# Designing an antibody Fv against mercuric reductase

The target, mercuric reductase from Trueperella (possibly a single domain): MIKIYVDGMTCNNCVSHVTEELTAISGIDEVIVTLDADGTSTVEVVGEATDDQLREAIDEAGYDLVRIER

The starting Fv, with each chain numbered sequentially: VH: EVQLLESGGGLVQPGGSLRLSCAASGLTLSTSGMTWVRQAPGKGLEWVSGIRGSRGSTYYADSVKGRFTISRDNSKNTLYLQMNSLRAEDTAVYYCAKFTRGGGKKQYWGQGTLVTVSS VL: DIQMTQSPSSLSASVGDRVTITCRSSQGINDRLAWYQQKPEKAPQSLIYAASSLYSGVPSRFSGSGSGTDFTLTISNLQPEDFATYYCQQNYKRRRTFGGGTKVEIK

Predicted structure:
């Protein structure tokens, strides 16, 4: 279980964008987003991914990766 | 504030080579996907090439594949486009840009640098 | 590649008018559609992402709509600074493609 902290997610489409980019990573089984539009959202990732894969996915979704917690 | 500044354009003969540079500030190229887009005089925008933020995978338009090479130097935070075997139809203003698939951040464009390929 | 067909290629309008520009993709692209404004001899500037979301600082007279294959940019109450060329772009695939542009001119 990987937990990532993401800033800039202010809308409902944000969840679908983040989920799509993360699930494109071939080691990921499940993505659970807890949206906090006024602050830092959390994303729980079931599966395996490198830090660089996670950073690229969140950047491509258009948001800011704050922290990765393994 | 993100700034992208292109340089290296100029006049070159067909078959010649040029290397374009894009100095970035306000973003880190090693973690940012980057793109080159060109616009021929009086024409629309054409995507040329892209490089991914992680691993550095590269992508090219069919019109430039095999002739152009996108790269970056992370220590200088600079994106490059090496252009070889230039043709008259490569004449354009070349922009470096940052796009994202989700679009949640602003898309960033440089000011452009003119490449003229003429005998 | 995904072809983006933009129409009209040009239009003439007066200050205060409402104008509509359309963009059609050759395949479904979900909401992965951006709109840019470009003034002569300037780099394009971002207006809209995800088909309908305005970037910060973009006037509310700009709006976008659509999903799938058919998309629309609308400018309500056209202002002098809005006379420019507008481009759509698909962000569905990493090999991006642009519409052919729509030049909005003063009548």
């Amino acid at each position: 279980m990987i937990k990532i902290y993401v800033d800039g997610m202010t809308c409902n489409n944000c969840v679908s964008h983040v989920t799509e980019e993360l699930t494109a990573i071939s080691g990921i089984d499940e993505v659970i987003v807890t949206l906090d539009a006024d602050g830092t959202s959390t994303v729980e990732v079931v599966g395996e991914a490198t830090d660089d894969q996670l950073r690229e996915a969140i950047d491509e979704a258009g948001y800011d990766l704050v922290r990765i917690e393994r | 504030e993100v700034q992208l500044l292109e340089s290296g354009g100029g006049l070159v003969q067909p078959g010649g080579s040029l290397r374009l540079s894009c100095a970035a500030s306000g973003l880190t190229l090693s973690t940012s996907g980057m793109t080159w887009v060109r616009q021929a005089p009086g024409k629309g925008l054409e995507w040329v090439s892209g490089i991914r933020g992680s691993r550095g995978s590269t992508y090219y338009a069919d019109s430039v594949k095999g002739r152009f090479t996108i790269s970056r130097d992370n220590s200088k935070n600079t994106l490059y486009l090496q252009m070889n075997s230039l043709r008259a139809e490569d004449t354009a203003v070349y922009y470096c840009a940052k796009f994202t698939r989700g679009g949640g951040k602003k898309q960033y464009w440089g000011q452009g640098t003119l490449v003229t390929v003429s005998s | 590649d995904i072809q983006m067909t933009q129409s009209p290629s040009s239009l003439s309008a007066s200050v205060g008018d409402r104008v509509t520009i359309t963009c059609r993709s050759s395949q479904g692209i979900n909401d992965r559609l951006a709109w840019y404004q470009q003034k002569p001899e300037k780099a394009p500037q971002s207006l809209i992402y995800a088909a309908s979301s305005l970037y910060s600082g973009v006037p509310s007279r700009f709006s976008g709509s659509g999903s799938g294959t058919d998309f629309t940019l609308t400018i309500s109450n056209l202002q002098p600074e809005d006379f420019a060329t507008y481009y759509c772009q698909q962000n569905y695939k990493r090999r991006r493609t642009f519409g052919g542009g729509t030049k909005v001119e003063i009548k």

All structures here are computed, so every effect on binding is a prediction rather than a measurement.

## 1. Light-chain R32Y and R94Y

Light-chain R32, in CDR-L1, forms a salt bridge with target E20, and R94, in CDR-L3, forms one with target E60. With tyrosine at both positions, the design ranks about level, and the starting design remains the parent. Y32 lies against target H17 and E20 and hydrogen-bonds to E20, while Y94 only grazes E60. A gain at one site may offset a loss at the other.

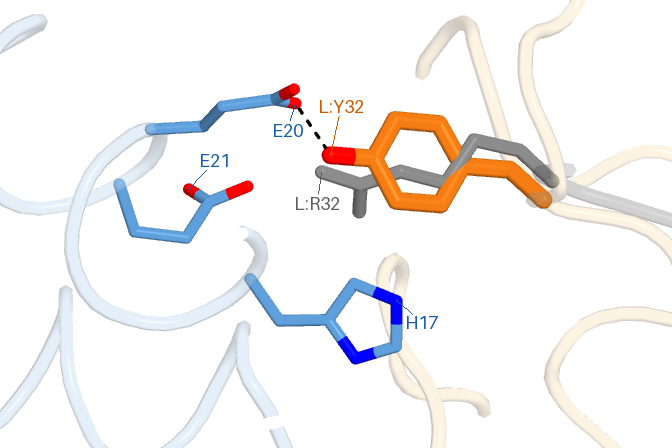
Light-chain R32Y near target H17, E20 and E21, with the old side chain gray, the new one orange and target residues blue. Only one of the repeated predictions is pictured each time, with dashes for its possible hydrogen bonds; the text follows the consensus of the predictions, so the two can differ.

## 2. Heavy-chain K105Q and light-chain D31L

Heavy-chain K105, in CDR-H3, makes a backbone hydrogen bond with target G62, and light-chain D31 hydrogen-bonds to target H17. The variant ranks lower and is dropped. It has no reliable pose to inspect, but leucine cannot supply aspartate's side-chain hydrogen bond, and glutamine removes a positive charge facing an acidic target. Either could matter.

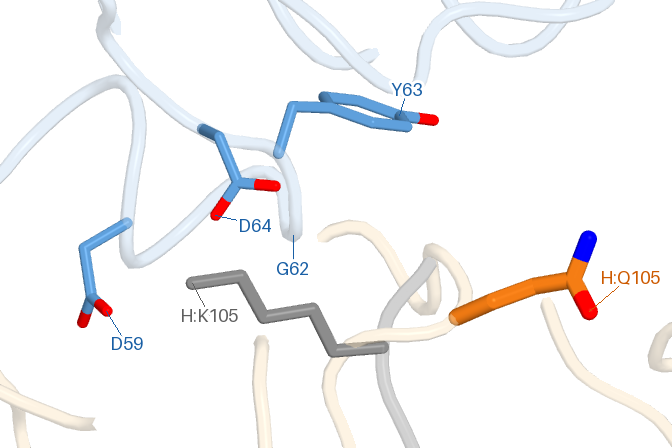
Heavy-chain K105Q beside target D59, G62, Y63 and D64.

## 3. Heavy-chain F99Y and G104N

Both CDR-H3 residues make only glancing contact, F99 with target E60 and G104 with target A61, G62 and Y63. The modelled interaction gets weaker, so the parent stays. The variant's placement is uncertain, and the contacts do not explain the loss.

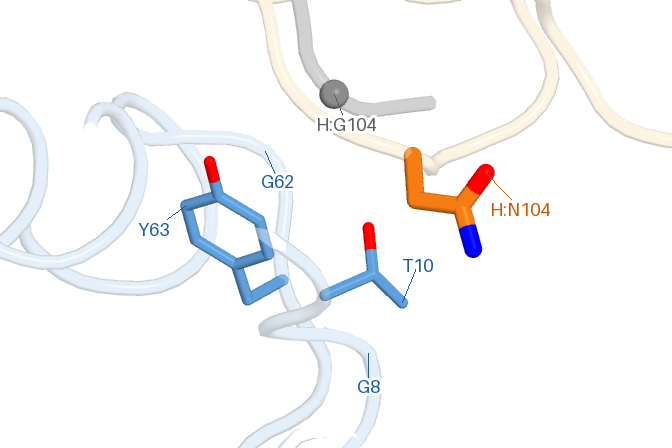
Heavy-chain G104N with target G8, T10, G62 and Y63.

## 4. Heavy-chain F99R

This substitution puts a positive charge where phenylalanine brushes target E60. It ranks lower, with no dependable pose, and is discarded. An opposite charge nearby is not sufficient; F99 may help shape CDR-H3, which would also fit step 3.

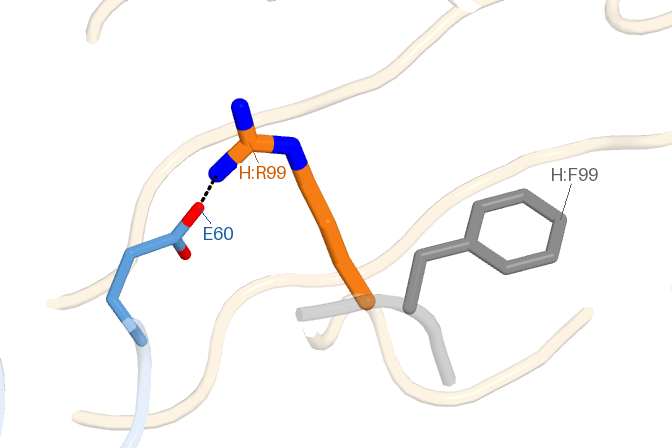
Heavy-chain F99R next to target E60.

## 5. Heavy-chain R101Y

R101, in CDR-H3, forms a salt bridge with target E21 and hydrogen bonds with E60 involving the backbone. Tyrosine makes the modelled interaction weaker, and the parent is kept. No clear pose emerges, but the loss of arginine's charge beside these glutamates is a likely cause.

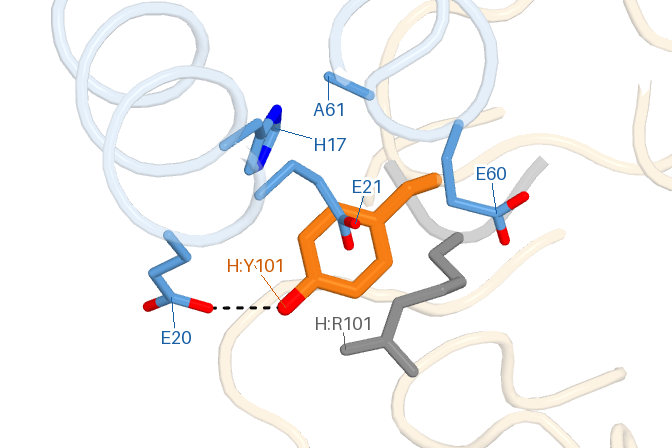
Heavy-chain R101Y among target H17, E20, E21, E60 and A61.

## 6. Heavy-chain T100D and G102E

T100 rests against target E60 and G62, while G102 shares a backbone hydrogen bond with E60. The pair ranks far lower and is rejected. The model cannot place this variant with confidence. Two new carboxylates near target D59 and E60 probably cause repulsion, and replacing glycine may also strain the loop.

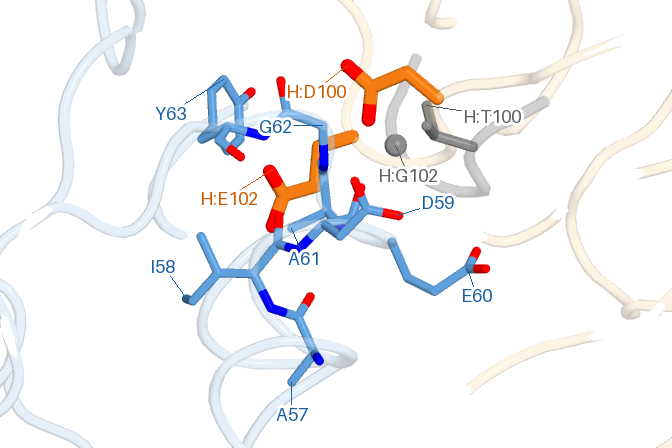
Heavy-chain T100D and G102E, laid onto the parent's pose, with target residues A57 through Y63.

## 7. Heavy-chain T31I and T100Y

Heavy-chain T31, in CDR-H1, just reaches target D59, and T100 contacts target E60 and G62. This design ranks higher and becomes the parent. I31 packs against target R55 and Y100 against D59 and G62. Heavy-chain G103 gains hydrogen bonds to target H17 and A61, although light-chain D31 loses its bond to H17. The larger, uncharged side chains probably cover more surface, but their contributions cannot be separated.

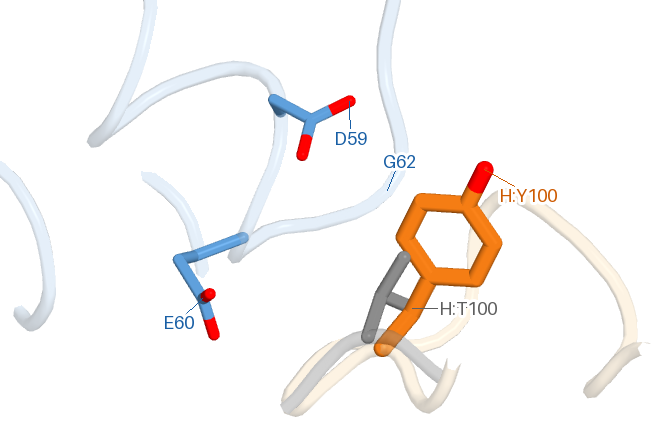
Heavy-chain T100Y against target D59, E60 and G62.

## 8. Light-chain R32Y

Tyrosine again replaces the arginine paired with target E20, this time leaving light-chain R94 intact. The modelled interaction gets stronger, and Y32 is carried forward. It packs against target H17 and E20 and hydrogen-bonds to E20. Light-chain D31 regains its bond to H17 as heavy-chain G103 loses its own, and heavy-chain R101 loses packing against target E21.

A ring with a hydroxyl appears to suit this helix face better than a charge. R94Y may therefore have cancelled the benefit in step 1, though the parents differ.

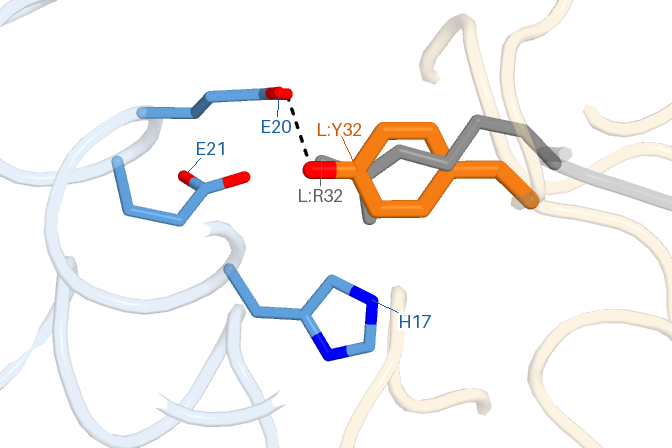
Light-chain R32Y alongside target H17, E20 and E21.

## 9. Heavy-chain R101S and light-chain D31H

Heavy-chain R101 pairs with target E21 and holds E60 through packing and a backbone bond; light-chain D31 hydrogen-bonds to target H17. The variant ranks far lower, leaving the parent in place. Its pose is unresolved. Serine lacks the length and charge to pair with E21, consistent with step 5, but D31H may share the blame.

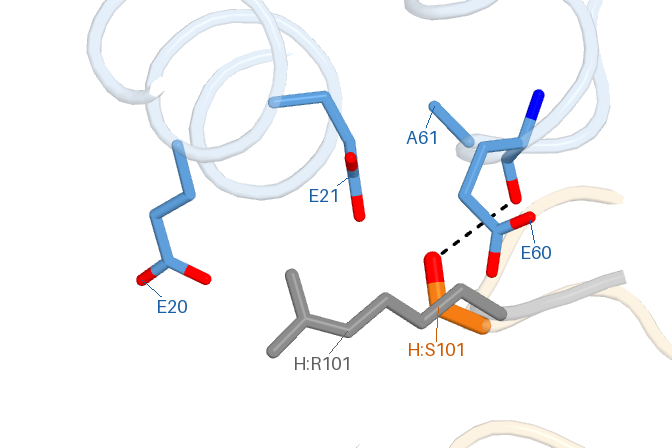
Heavy-chain R101S near target E20, E21, E60 and A61.

## 10. Heavy-chain R101S and K105S

Alongside R101's contacts with target E21 and E60, K105 now lies on target G62 and Y63 and forms a salt bridge with D64. With two serines, the modelled interaction gets much weaker, and neither is kept. No trustworthy pose results, plausibly because CDR-H3 loses two charged anchors at once.

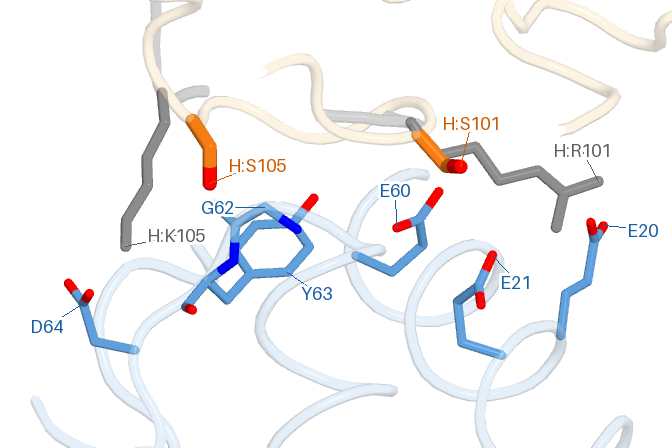
Heavy-chain R101S and K105S, overlaid on the parent's pose, with target E20, E21, E60, G62, Y63 and D64.

## 11. Heavy-chain S54L and Q107P

S54, in CDR-H2, touches target D52 and E56 and hydrogen-bonds to E56. Q107, in CDR-H3, has no lasting target contact. The design ranks far higher and is the new parent.

L54 packs across target D52, Q53 and E56, with a backbone hydrogen bond to E56. P107 stays off the target, but heavy-chain K105 gains a backbone bond with target G62 and packing against D64. Leucine may cover the nonpolar stems of the helix's side chains while proline steadies CDR-H3; neither is tested alone.

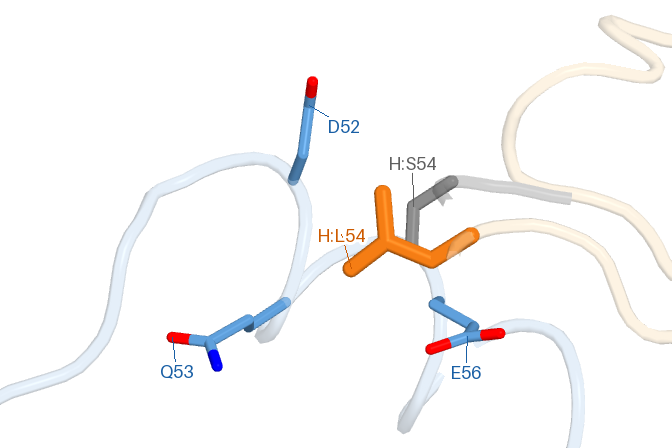
Heavy-chain S54L against target D52, Q53 and E56.

## 12. Heavy-chain I31H and G103Q

I31 leans on target R55, and G103 bonds backbone to backbone with target A61. The combination ranks far lower and is set aside. With no convincing pose, the cause is uncertain: histidine may fit R55 poorly, or glutamine may crowd a close backbone approach.

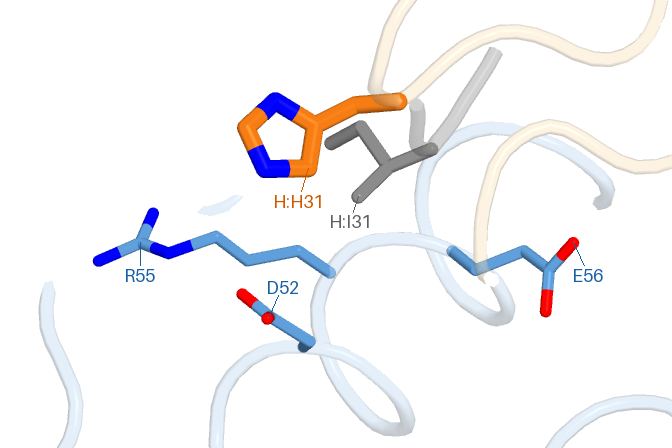
Heavy-chain I31H by target D52, R55 and E56.

## 13. Heavy-chain I31N and K98V

I31 packs against target R55, and K98, in CDR-H3, forms a salt bridge with target D59. The modelled interaction gets much weaker, so the parent stands.

N31 only skims D59, and V98 makes no persistent contact. Heavy-chain S32 loses its hydrogen bond to D59, and L54 loses packing on target Q53 and E56. New contacts from heavy-chain R52 and R101 to target E60 do not compensate. The grip on this helix seems to loosen, through either substitution or both.

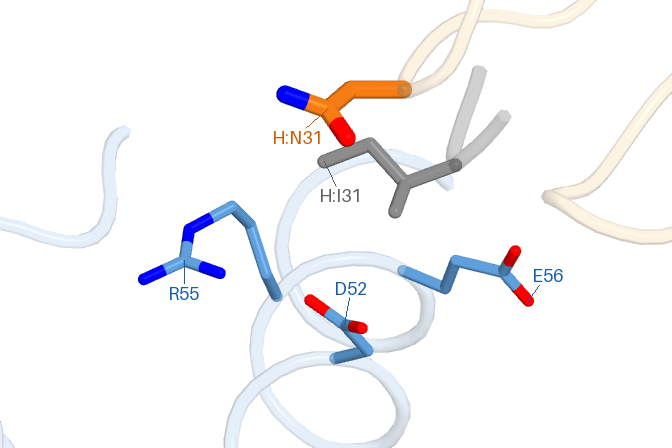
Heavy-chain I31N in the vicinity of target D52, R55 and E56.

## 14. Light-chain D31P

In this parent, D31 hydrogen-bonds to target N13 and H17. Proline ranks far lower and is not retained. It scarcely reaches H17, and heavy-chain G102 loses a backbone bond with target A61. Proline's rigidity may hurt, but leucine and histidine here also belonged to lower-ranked variants, suggesting that aspartate's hydrogen bonding matters.

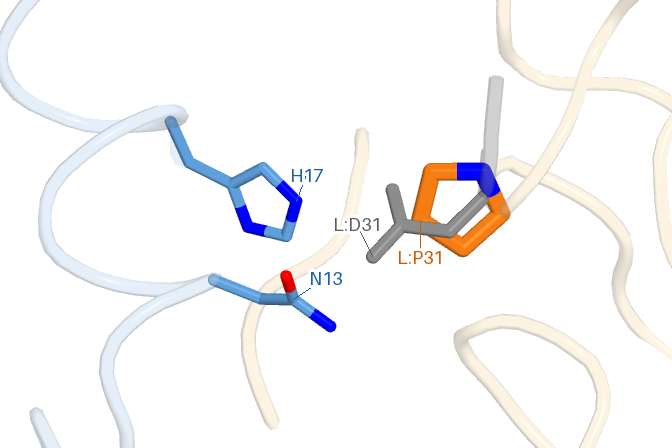
Light-chain D31P facing target N13 and H17.

## 15. Heavy-chain G104H and light-chain R95S

Heavy-chain G104 lightly touches target G62 and Y63, while light-chain R95, in CDR-L3, has no stable target contact. The variant ranks higher, and both substitutions are kept.

H104 packs against target G8 and Y63 and makes a backbone bond with G62; S95 remains out of contact. Heavy-chain R52 adds packing on target E56, and light-chain D31 on H17. The histidine ring may fill space that asparagine in step 3 could not, but each came with a second substitution, so neither effect is isolated.

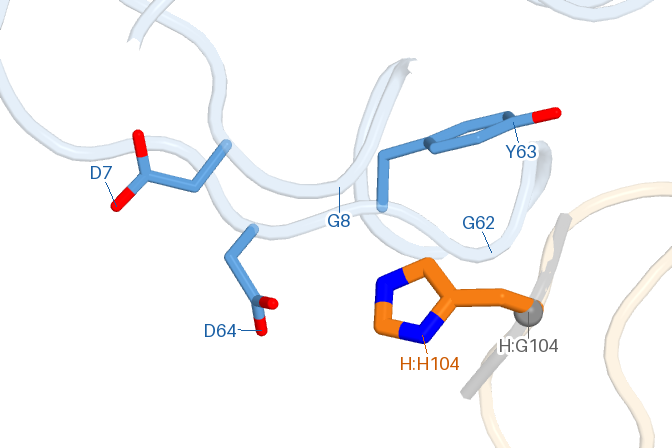
Heavy-chain G104H amid target D7, G8, G62, Y63 and D64.

## The final design and what the target wants

Step 15 gives the best design, which ranks far higher than the start and has a confidently predicted interface. It carries heavy-chain T31I, S54L, T100Y, G104H and Q107P, with light-chain R32Y and R95S.

Final sequence: VH: EVQLLESGGGLVQPGGSLRLSCAASGLTLSISGMTWVRQAPGKGLEWVSGIRGLRGSTYYADSVKGRFTISRDNSKNTLYLQMNSLRAEDTAVYYCAKFYRGGHKKPYWGQGTLVTVSS VL: DIQMTQSPSSLSASVGDRVTITCRSSQGINDYLAWYQQKPEKAPQSLIYAASSLYSGVPSRFSGSGSGTDFTLTISNLQPEDFATYYCQQNYKRSRTFGGGTKVEIK

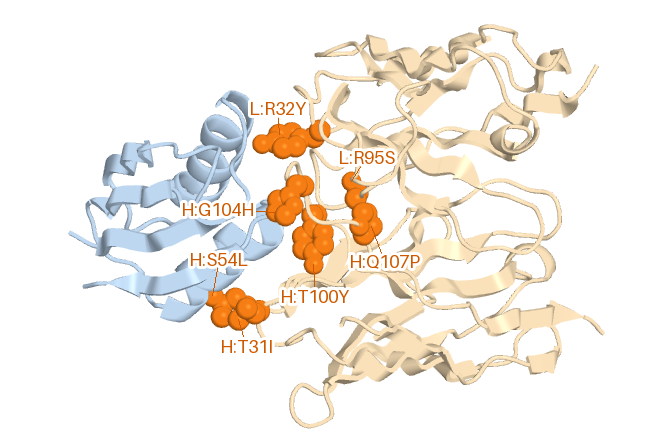
The final complex, with the target pale blue, the binder pale orange and side chains that differ from the start as orange spheres.

The predictions favor long, positive side chains paired with the target's acids: heavy-chain R52 with E56, K98 with D59, R101 with E20 and E21, and K105 with D64, plus light-chain R94 and R96 with E60.

Around those anchors, they favor uncharged packing. Aliphatic heavy-chain I31 and L54 cover the target helix from D52 to E56, while the rings of Y100 and H104 lie on target D59 and G62, and on G8 and Y63, respectively. Target H17 and E20 suit the hydrogen bonding and packing of light-chain D31 and Y32. Glycines at heavy-chain 102 and 103 appear to let the backbone bond closely with target A61.

The predictions argue against removing the positive anchors, adding acids to CDR-H3, or replacing light-chain D31 or heavy-chain F99. Polar replacements for heavy-chain I31 and larger residues at 102 or 103 also look unfavorable, though these appear only in paired substitutions.